# Side-chain substitutions in a nanobody designed against an IPExxxVDY family protein

The target is an IPExxxVDY family protein from Allomuricauda, or possibly one domain of it. The binder is a 123-residue nanobody. All structures and binding effects described here are computed, and none has been measured.

Target sequence: MSATRKIIEAYYDDDFQLIAIHSGMEDFSLAYSLNKGCELQLKRTDNDLSYGENLLFSMFDWEDEINQNYWVLFTNSCDQEIGISEGLFTNDVSQKTDFLVSEHKEVDYFLRIDTDDMGIMDKTVKAINAMPNIVTAYSIDPNALKSKSNLIF

Starting nanobody: QVQLVESGGGLVQAGGSLRLSCAASESISSLIRIGWFRQAPGPEREFVATITPADGSPYYRNSVKGRFTISRDNAKNTVYLQMNNMKPEDTAVYYCAAKGPDDVDTYYGFNYWGQGTQVTVSS

In silico complex, binder last:
């Protein structure tokens, strides 16, 4: 019960907000569109989000110092390239797509917002859904995800 | 204000095919996106497929890719969902939905919704 109580308080303290984004755009094009449509300044990070099996996920971020918000856009699927090894006899064709949030394999991208502003989530979701080339966007409760530890970076 | 009317729902055996139609009351060529969501018992609708009327570009939920095909006929203001190799998990109420230009009051990002048509896949 005591560990559960601390976890429950973390849920209420919005350690971060999470938006699922469905779009067929490439990661760089989506980041550009979000910057225009949501007035962000996302830039490709120096390093992709990395996991222990050489799984790399594209990542763009922006620290908004004026409003004290931190924004992170990342792909949900791994862009691991089979062609690095020529693919034919060093890697099995079973090198399949891996996901950061395996509960939501259908989601193309996530936008994480570290903020104290409780209204920013709804405002951002509304702005994203107004953009051309966005199929749909909606909030996800990160505390309901079994994969939440993959999003600690 | 666009009205959307679905048709073509019904009962189909697993492995079978069904085609849904969505007739719009106005020109679909002015819409940013039009397509289909579905709702099984429960609170959430899930995205299935959309098409951009201007250029016909489709976008699919991964679990239906290769089985479902979305198409449009701008002259008839109609969008179609051809559903092949259907599975029991495809059982749901299917809703046509459309996104108009610059609209911001949305449900899952879509301004206009049809009444839904039931699709049931028996095993």
């Amino acid at each position: 019960m005591s560990a559960t109580r601390k976890i429950i308080e973390a849920y209420y303290d919005d350690d971060f907000q999470l938006i699922a984004i469905h779009s067929g755009m490439e990661d760089f094009s989506l980041a550009y569109s979000l910057n225009k449509g949501c007035e962000l300044q996302l830039k490709r990070t120096d390093n992709d989000l990395s996991y222990g099996e050489n799984l790399l996920f594209s990542m763009f971020d922006w620290e908004d110092e004026i409003n004290q918000n931190y924004w992170v856009l990342f792909t949900n699927s791994c862009d691991q390239e089979i062609g690095i090894s020529e693919g034919l006899f060093t890697n099995d064709v079973s090198q399949k797509t891996d996901f950061l949030v395996s509960e939501h394999k259908e989601v193309d991208y996530f936008l994480r917002i570290d903020t104290d502003d409780m209204g920013i989530m709804d405002k951002t979701v509304k702005a994203i859904n107004a953009m051309p080339n966005i199929v749909t966007a909606y909030s996800i409760d990160p505390n309901a995800l079994k994969s939440k530890s993959n999003l600690i970076f | 204000q666009v009205q959307l009317v679905e048709s073509g729902g019904g009962l189909v055996q697993a492995g079978g095919s069904l085609r849904l139609s969505c007739a719009a009351s106005e020109s679909i060529s002015s819409l940013i996106r039009i397509g289909w969501f579905r709702q099984a018992p429960g609170p959430e609708r899930e995205f299935v497929a959309t098409i951009t009327p201007a250029d016909g570009s489709p976008y699919y939920r991964n679990s239906v890719k290769g089985r479902f095909t979305i198409s449009r006929d701008n002259a008839k203001n109609t969008v179609y969902l051809q559903m092949n190799n259907m599975k029991p998990e495809d059982t749901a109420v299917y809703y046509c939905a459309a996104k108009g230009p610059d609209d911001v009051d949305t449900y899952y990002g879509f301004n206009y919704w049809g009444q839904g048509t039931q699709v049931t896949v028996s095993s």

Residues are numbered sequentially along each chain, not by an antibody scheme. The site runs from the target's helical N129, through a loop containing M131, P132 and I134, to strand residues V135, T136 and Y138, with strand residue D108 nearby.

In the starting model, binder R33 (CDR1), F47 (framework) and Y59 (CDR2) rest against target V135, and Y59 hydrogen-bonds to target D108. In CDR3, K99 bonds to the backbone of target N129 and M131, while Y108 makes a backbone hydrogen bond to target T136 and lies against target Y138. Each trial modifies the working design, the best sequence so far, and is compared with it. All substitutions are in the binder.

## Trial 1: D105N/T106N/G109R

These CDR3 positions make only glancing contacts: D105 with target K126, T106 with target N129, and G109 with target N129 and T136. The variant scores below the starting design and is dropped. Its position on the target is uncertain. Arginine may crowd the space beside glycine, but the three effects cannot be separated.

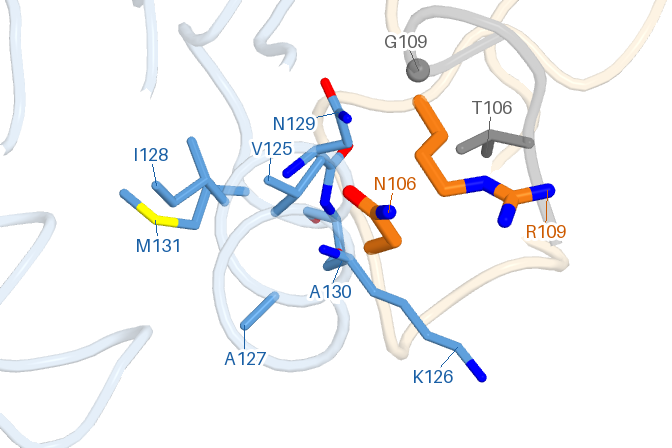
G109R and T106N overlaid on the earlier pose near target V125 to M131, with old side chains gray, new ones orange and target residues blue. Each close-up shows one of several predicted models, with close polar atoms joined by dashes; some don't hold up in repeat predictions, and the text doesn't count them.

## Trial 2: G109S

Here only G109, which brushes target N129 and T136, is replaced. Predicted affinity decreases, and no reliable binding arrangement emerges. Since serine is small and the variant with arginine also fares worse, the loop may need glycine's backbone freedom or lack room for a side chain.

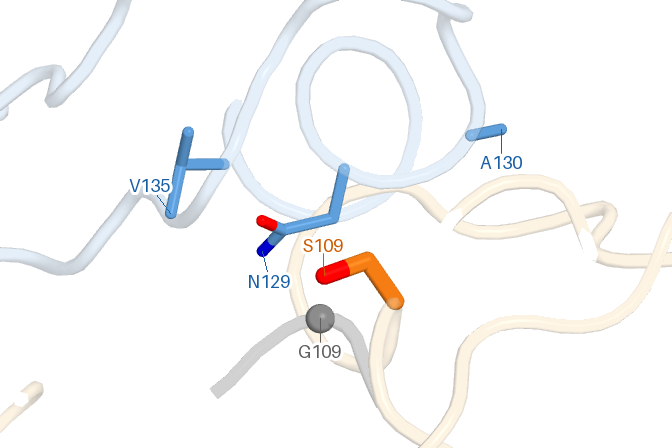
G109S overlaid on the earlier pose, with target N129, A130 and V135.

## Trial 3: R33P/G100S/D103Y

R33 lies against target V135. In CDR3, G100 has no persistent contact and D103 grazes target A130. The combination underperforms in silico and cannot be placed with confidence. Proline and the loss of glycine both restrict the backbone, which could distort the loops, although neither is tested alone.

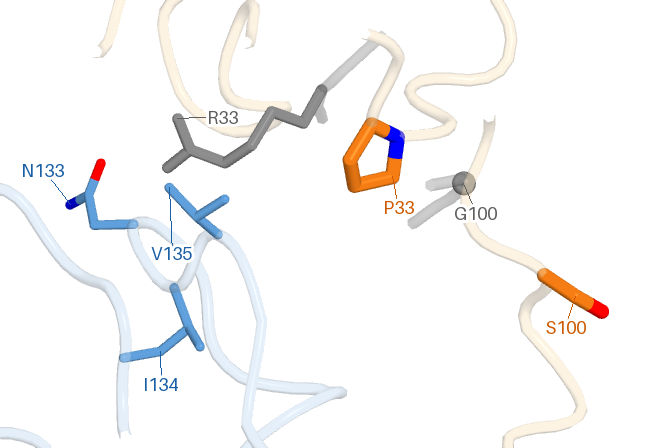
R33P and G100S, with target N133, I134 and V135.

## Trial 4: T50Q/T106A/F110M

T50 in CDR2 lightly touches target V135, as does F110 in CDR3, which also reaches target T136. T106 skims target N129. Together the substitutions are expected to hurt, and the docking is unresolved. A longer polar side chain and a lost ring may suit the nonpolar valine poorly.

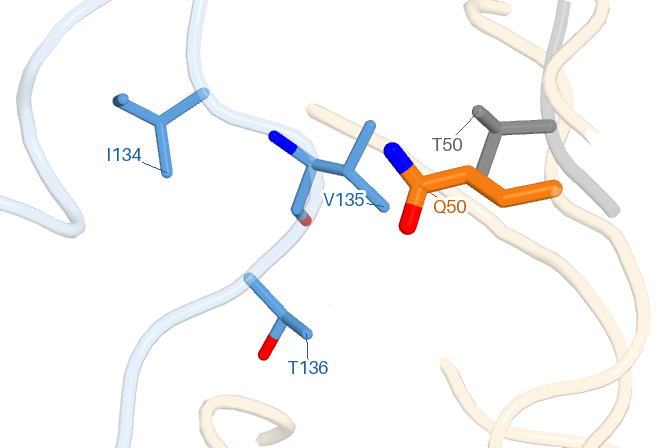
T50Q, with target I134, V135 and T136.

## Trial 5: D105V

D105 has a marginal contact with target K126. Valine is predicted to be damaging, so the starting sequence remains the working design. The variant has no dependable pose. Both this substitution and the earlier D105N remove a negative charge near the lysine, so a lost attraction is one possible cause.

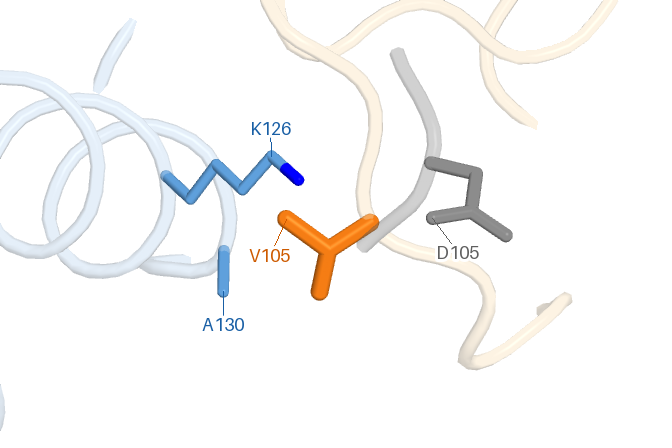
D105V, with target K126 and A130.

## Trial 6: R33F

The charged R33 of CDR1 sits against the nonpolar target V135. With phenylalanine, predicted affinity increases, and the variant becomes the working design. F33 contacts both I134 and V135 of the target, and binder K99 gains a hydrogen bond to the I134 backbone. A hydrophobic ring probably covers this patch better than arginine, whose charge is costly to shield from water.

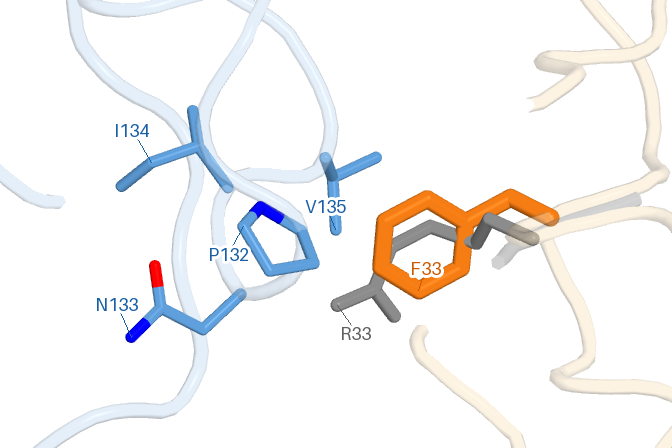
R33F, with target P132, N133, I134 and V135.

## Trial 7: I34M/D102Y/F110Y

Neither I34 in CDR1 nor D102 in CDR3 has a lasting target contact, while F110 now rests on target V135. The variant scores above the working design, and all three substitutions are carried forward.

Y110 keeps the V135 contact and adds a hydrogen bond to its backbone, and binder K99 regains the bond to the target M131 backbone seen at the start. M34 and Y102 stay off the interface. Tyrosine's added hydroxyl at 110 offers a plausible explanation, but the gain belongs to the set.

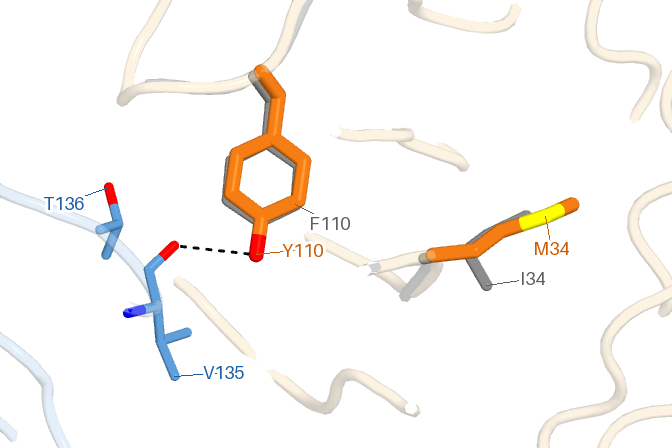
F110Y and I34M, with target V135 and T136.

## Trial 8: I32L

I32 in CDR1 leans on target P132. Leucine scores far below the working design and is discarded. L32 no longer holds any consistent contact with the target. The two side chains are isomers, so shape probably matters here, with isoleucine's branch near the backbone fitting the proline ring better.

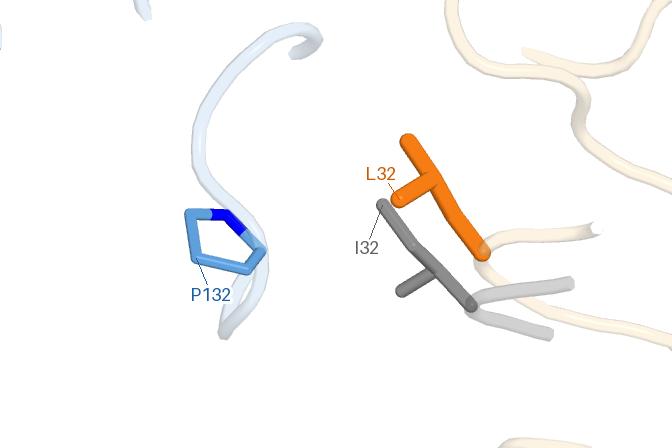
I32L, with target P132.

## Trial 9: F33L/D103I/Y110N

F33 covers target I134 and V135, D103 grazes target A130, and Y110 both touches V135 and bonds to its backbone. Predicted affinity decreases sharply, and the binder's placement becomes unreliable. Removing two rings from around V135 is a likely cause, though D103I may contribute.

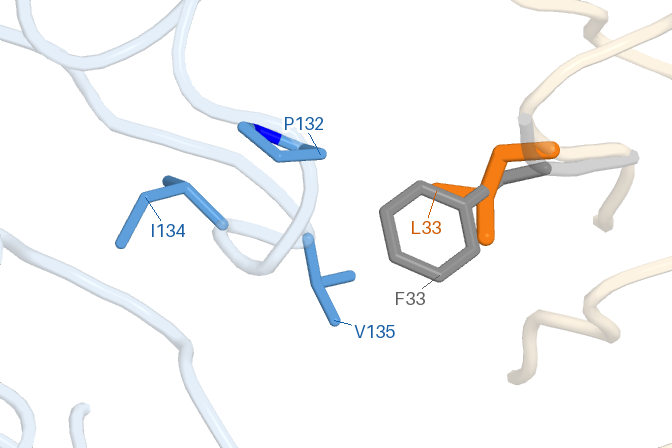
F33L overlaid on the earlier pose, with target P132, I134 and V135.

## Trial 10: Y59F

Y59 in CDR2 hydrogen-bonds to target D108 and rests on target V135. Removing its hydroxyl is expected to hurt, so tyrosine stays. F59 still meets V135 but cannot bond to the aspartate. Binder T50 and Y110 also lose their packing against V135, while F47 gains contact with target H22. The hydroxyl may therefore help position the surrounding side chains.

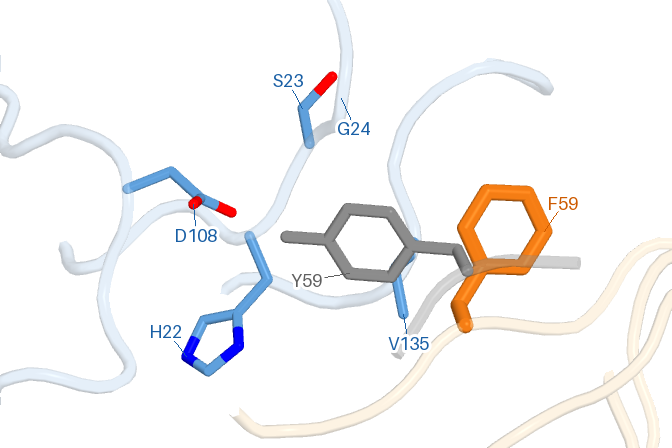
Y59F, with target H22, S23, G24, D108 and V135.

## Trial 11: Y108Q

Binder Y108 in CDR3 lies against target Y138 and forms a backbone hydrogen bond with target T136. Glutamine is predicted to be severely damaging, and no trustworthy pose results. It could in principle make the same backbone bond, so the loss probably reflects the missing ring against Y138.

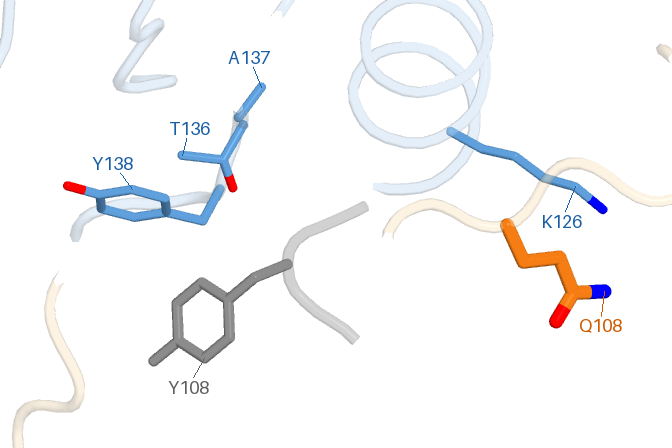
Y108Q overlaid on the earlier pose, with target K126, T136, A137 and Y138.

## Trial 12: Y107E

Y107 in CDR3 makes no stable contact with the target. Glutamate is predicted to be tolerated, scoring about level with the working design, which is retained. E107 also stays clear of the target, which may explain why so different a side chain matters so little.

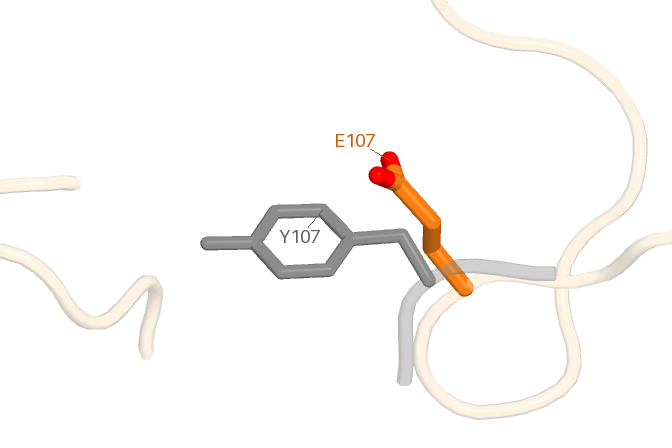
Y107E, with no target residue close enough to draw.

## Trial 13: T50I

In the working design, T50 of CDR2 sits against target V135. Isoleucine underperforms in silico and is not kept. I50 maintains the contact, but binder F47 loses V135 and meets target H22 instead. The larger side chain may displace its neighbor, offsetting any benefit of added hydrophobicity.

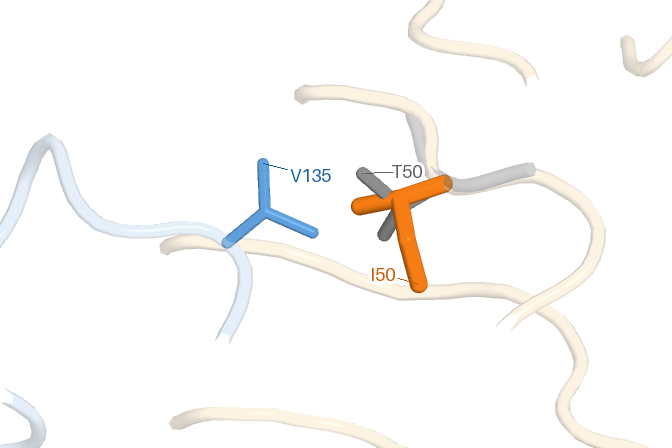
T50I, with target V135.

## Trial 14: F33N/T50I/Y108F

F33 contacts target I134 and V135, T50 contacts V135, and binder Y108 engages target T136 and Y138. The variant scores below the working design.

N33 trades its nonpolar contacts for a hydrogen bond to the I134 backbone. I50 still touches V135, and F108 preserves both of tyrosine's interactions. Binder F47 gains target H22, but I32 loses target P132 and K99 loses its bond to target M131. Reduced nonpolar coverage may contribute, although T50I is already unfavorable alone.

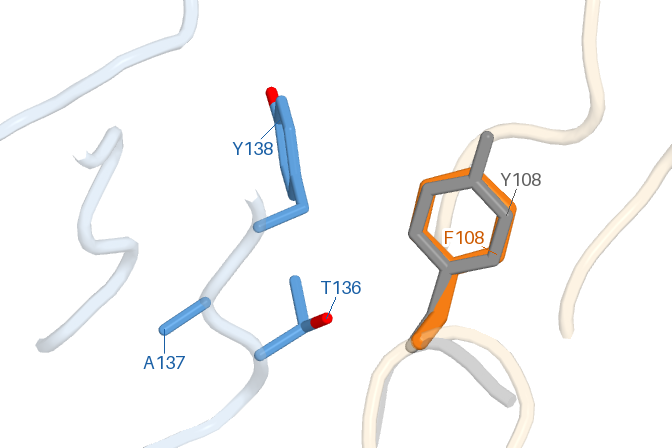
Y108F, with target T136, A137 and Y138.

## Trial 15: F33W/D103E/Y110L

F33 and Y110 both rest on target V135, with F33 also reaching I134 and Y110 bonding to the V135 backbone. D103 just reaches target A130. Predicted affinity decreases, and the set is rejected.

The binder shifts on the target. W33 touches V135 and bonds to its backbone, E103 meets target K126 and hydrogen-bonds to target N129, and L110 only skims V135 and T136. Binder F37 reaches V135, but binder E44 comes against the like-charged target E106. The bonds from Y59 to target D108 and from K99 to target M131 disappear. These losses and the repulsion probably outweigh the new contacts.

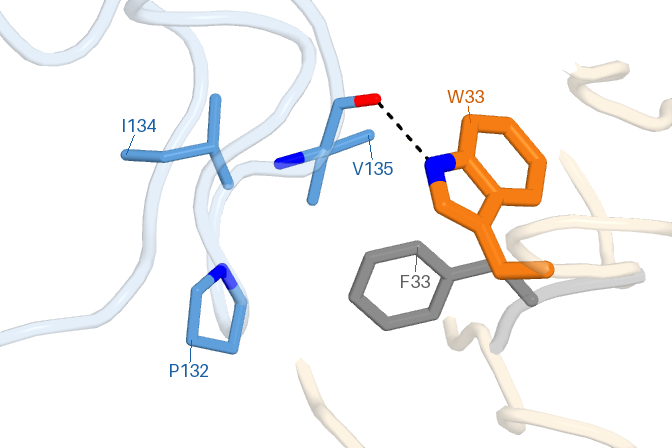
F33W, with target P132, I134 and V135.

## Trial 16: N111A

N111 in CDR3 has no sustained contact with the target. The alanine variant outperforms the working design in silico and replaces it. A111 does not engage the target either, so the contacts do not explain the gain. An effect on loop conformation is possible.

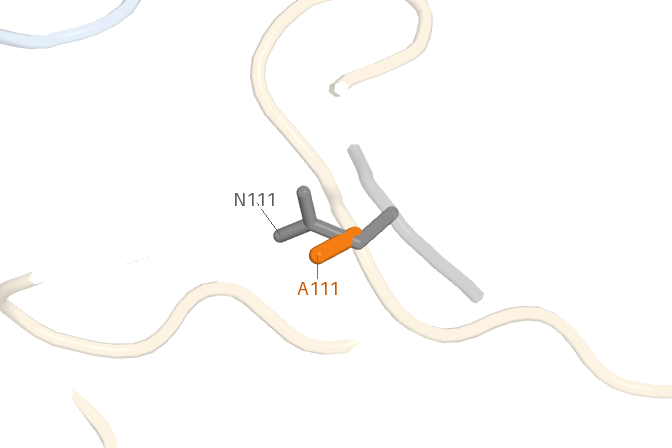
N111A, with no target residue close enough to draw.

## Trial 17: Y59H

Y59 now contacts target H22, D108 and V135, and still hydrogen-bonds to D108. Histidine is expected to hurt and is not adopted. H59 retains only the V135 contact. Although it can donate a hydrogen bond, it is probably too short to reach the aspartate, and like phenylalanine it leaves that bond unmade.

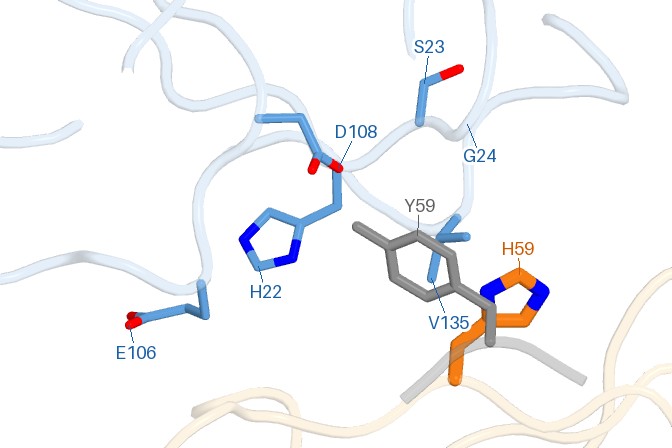
Y59H, with target H22, S23, G24, E106, D108 and V135.

## Trial 18: Y110R

Y110 lies on target V135 and bonds to its backbone. Arginine scores far below the working design, which stands, and the variant's binding mode is undetermined. A flexible, charged side chain is probably a poor replacement for a ring beside this valine.

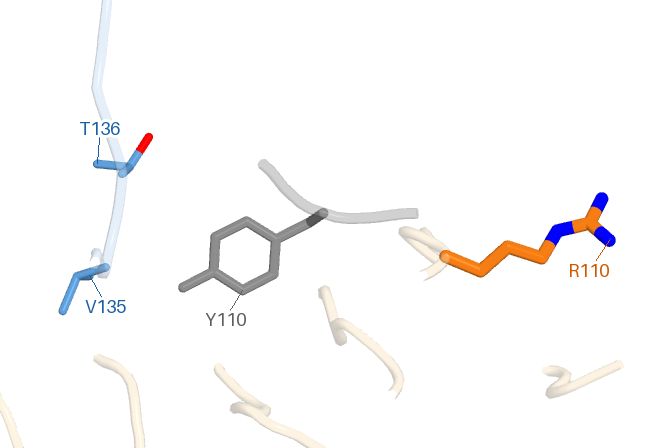
Y110R overlaid on the earlier pose, with target V135 and T136.

## The resulting design

The best design comes from trial 16 and carries R33F/I34M/D102Y/F110Y/N111A. It scores far above the starting nanobody, and its predicted interface is of moderate confidence.

Final nanobody: QVQLVESGGGLVQAGGSLRLSCAASESISSLIFMGWFRQAPGPEREFVATITPADGSPYYRNSVKGRFTISRDNAKNTVYLQMNNMKPEDTAVYYCAAKGPYDVDTYYGYAYWGQGTQVTVSS

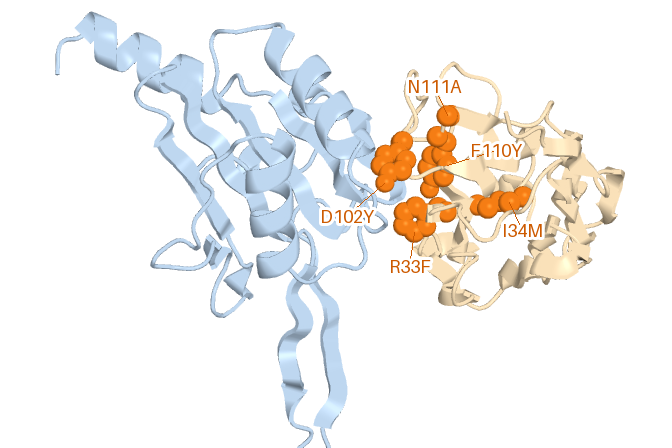
The final complex, with the target pale blue, the binder pale orange and side chains that differ from the start as orange spheres.

## What the predictions favor at this site

The predictions favor a closely fitted, largely aromatic cluster around target V135, formed by binder F33, F47, T50, Y59 and Y110. Phenylalanine suits position 33, where it also covers target I134, and the compact threonine suits position 50. Tyrosine is preferred at 59, where it reaches target D108, and is the best-supported choice at 110, where it bonds to the V135 backbone.

Around this cluster, the models favor isoleucine at binder position 32 against target P132 and an aromatic ring at 108 against target Y138. Binder K99 bonds to the backbone of target N129, M131 and I134, while framework R61 and N62 meet target E106 and N62 bonds to the target K105 backbone. These three binder residues are not varied, so their importance is inferred from contacts alone.

The predictions argue against charge at binder positions 33 and 110, extra bulk at 50, and replacing the lightly contacting G109 or D105. Away from the interface, position 107 tolerates glutamate and 111 prefers alanine to asparagine. Chemical similarity is a weak guide, since both I32L and Y59F lower predicted affinity.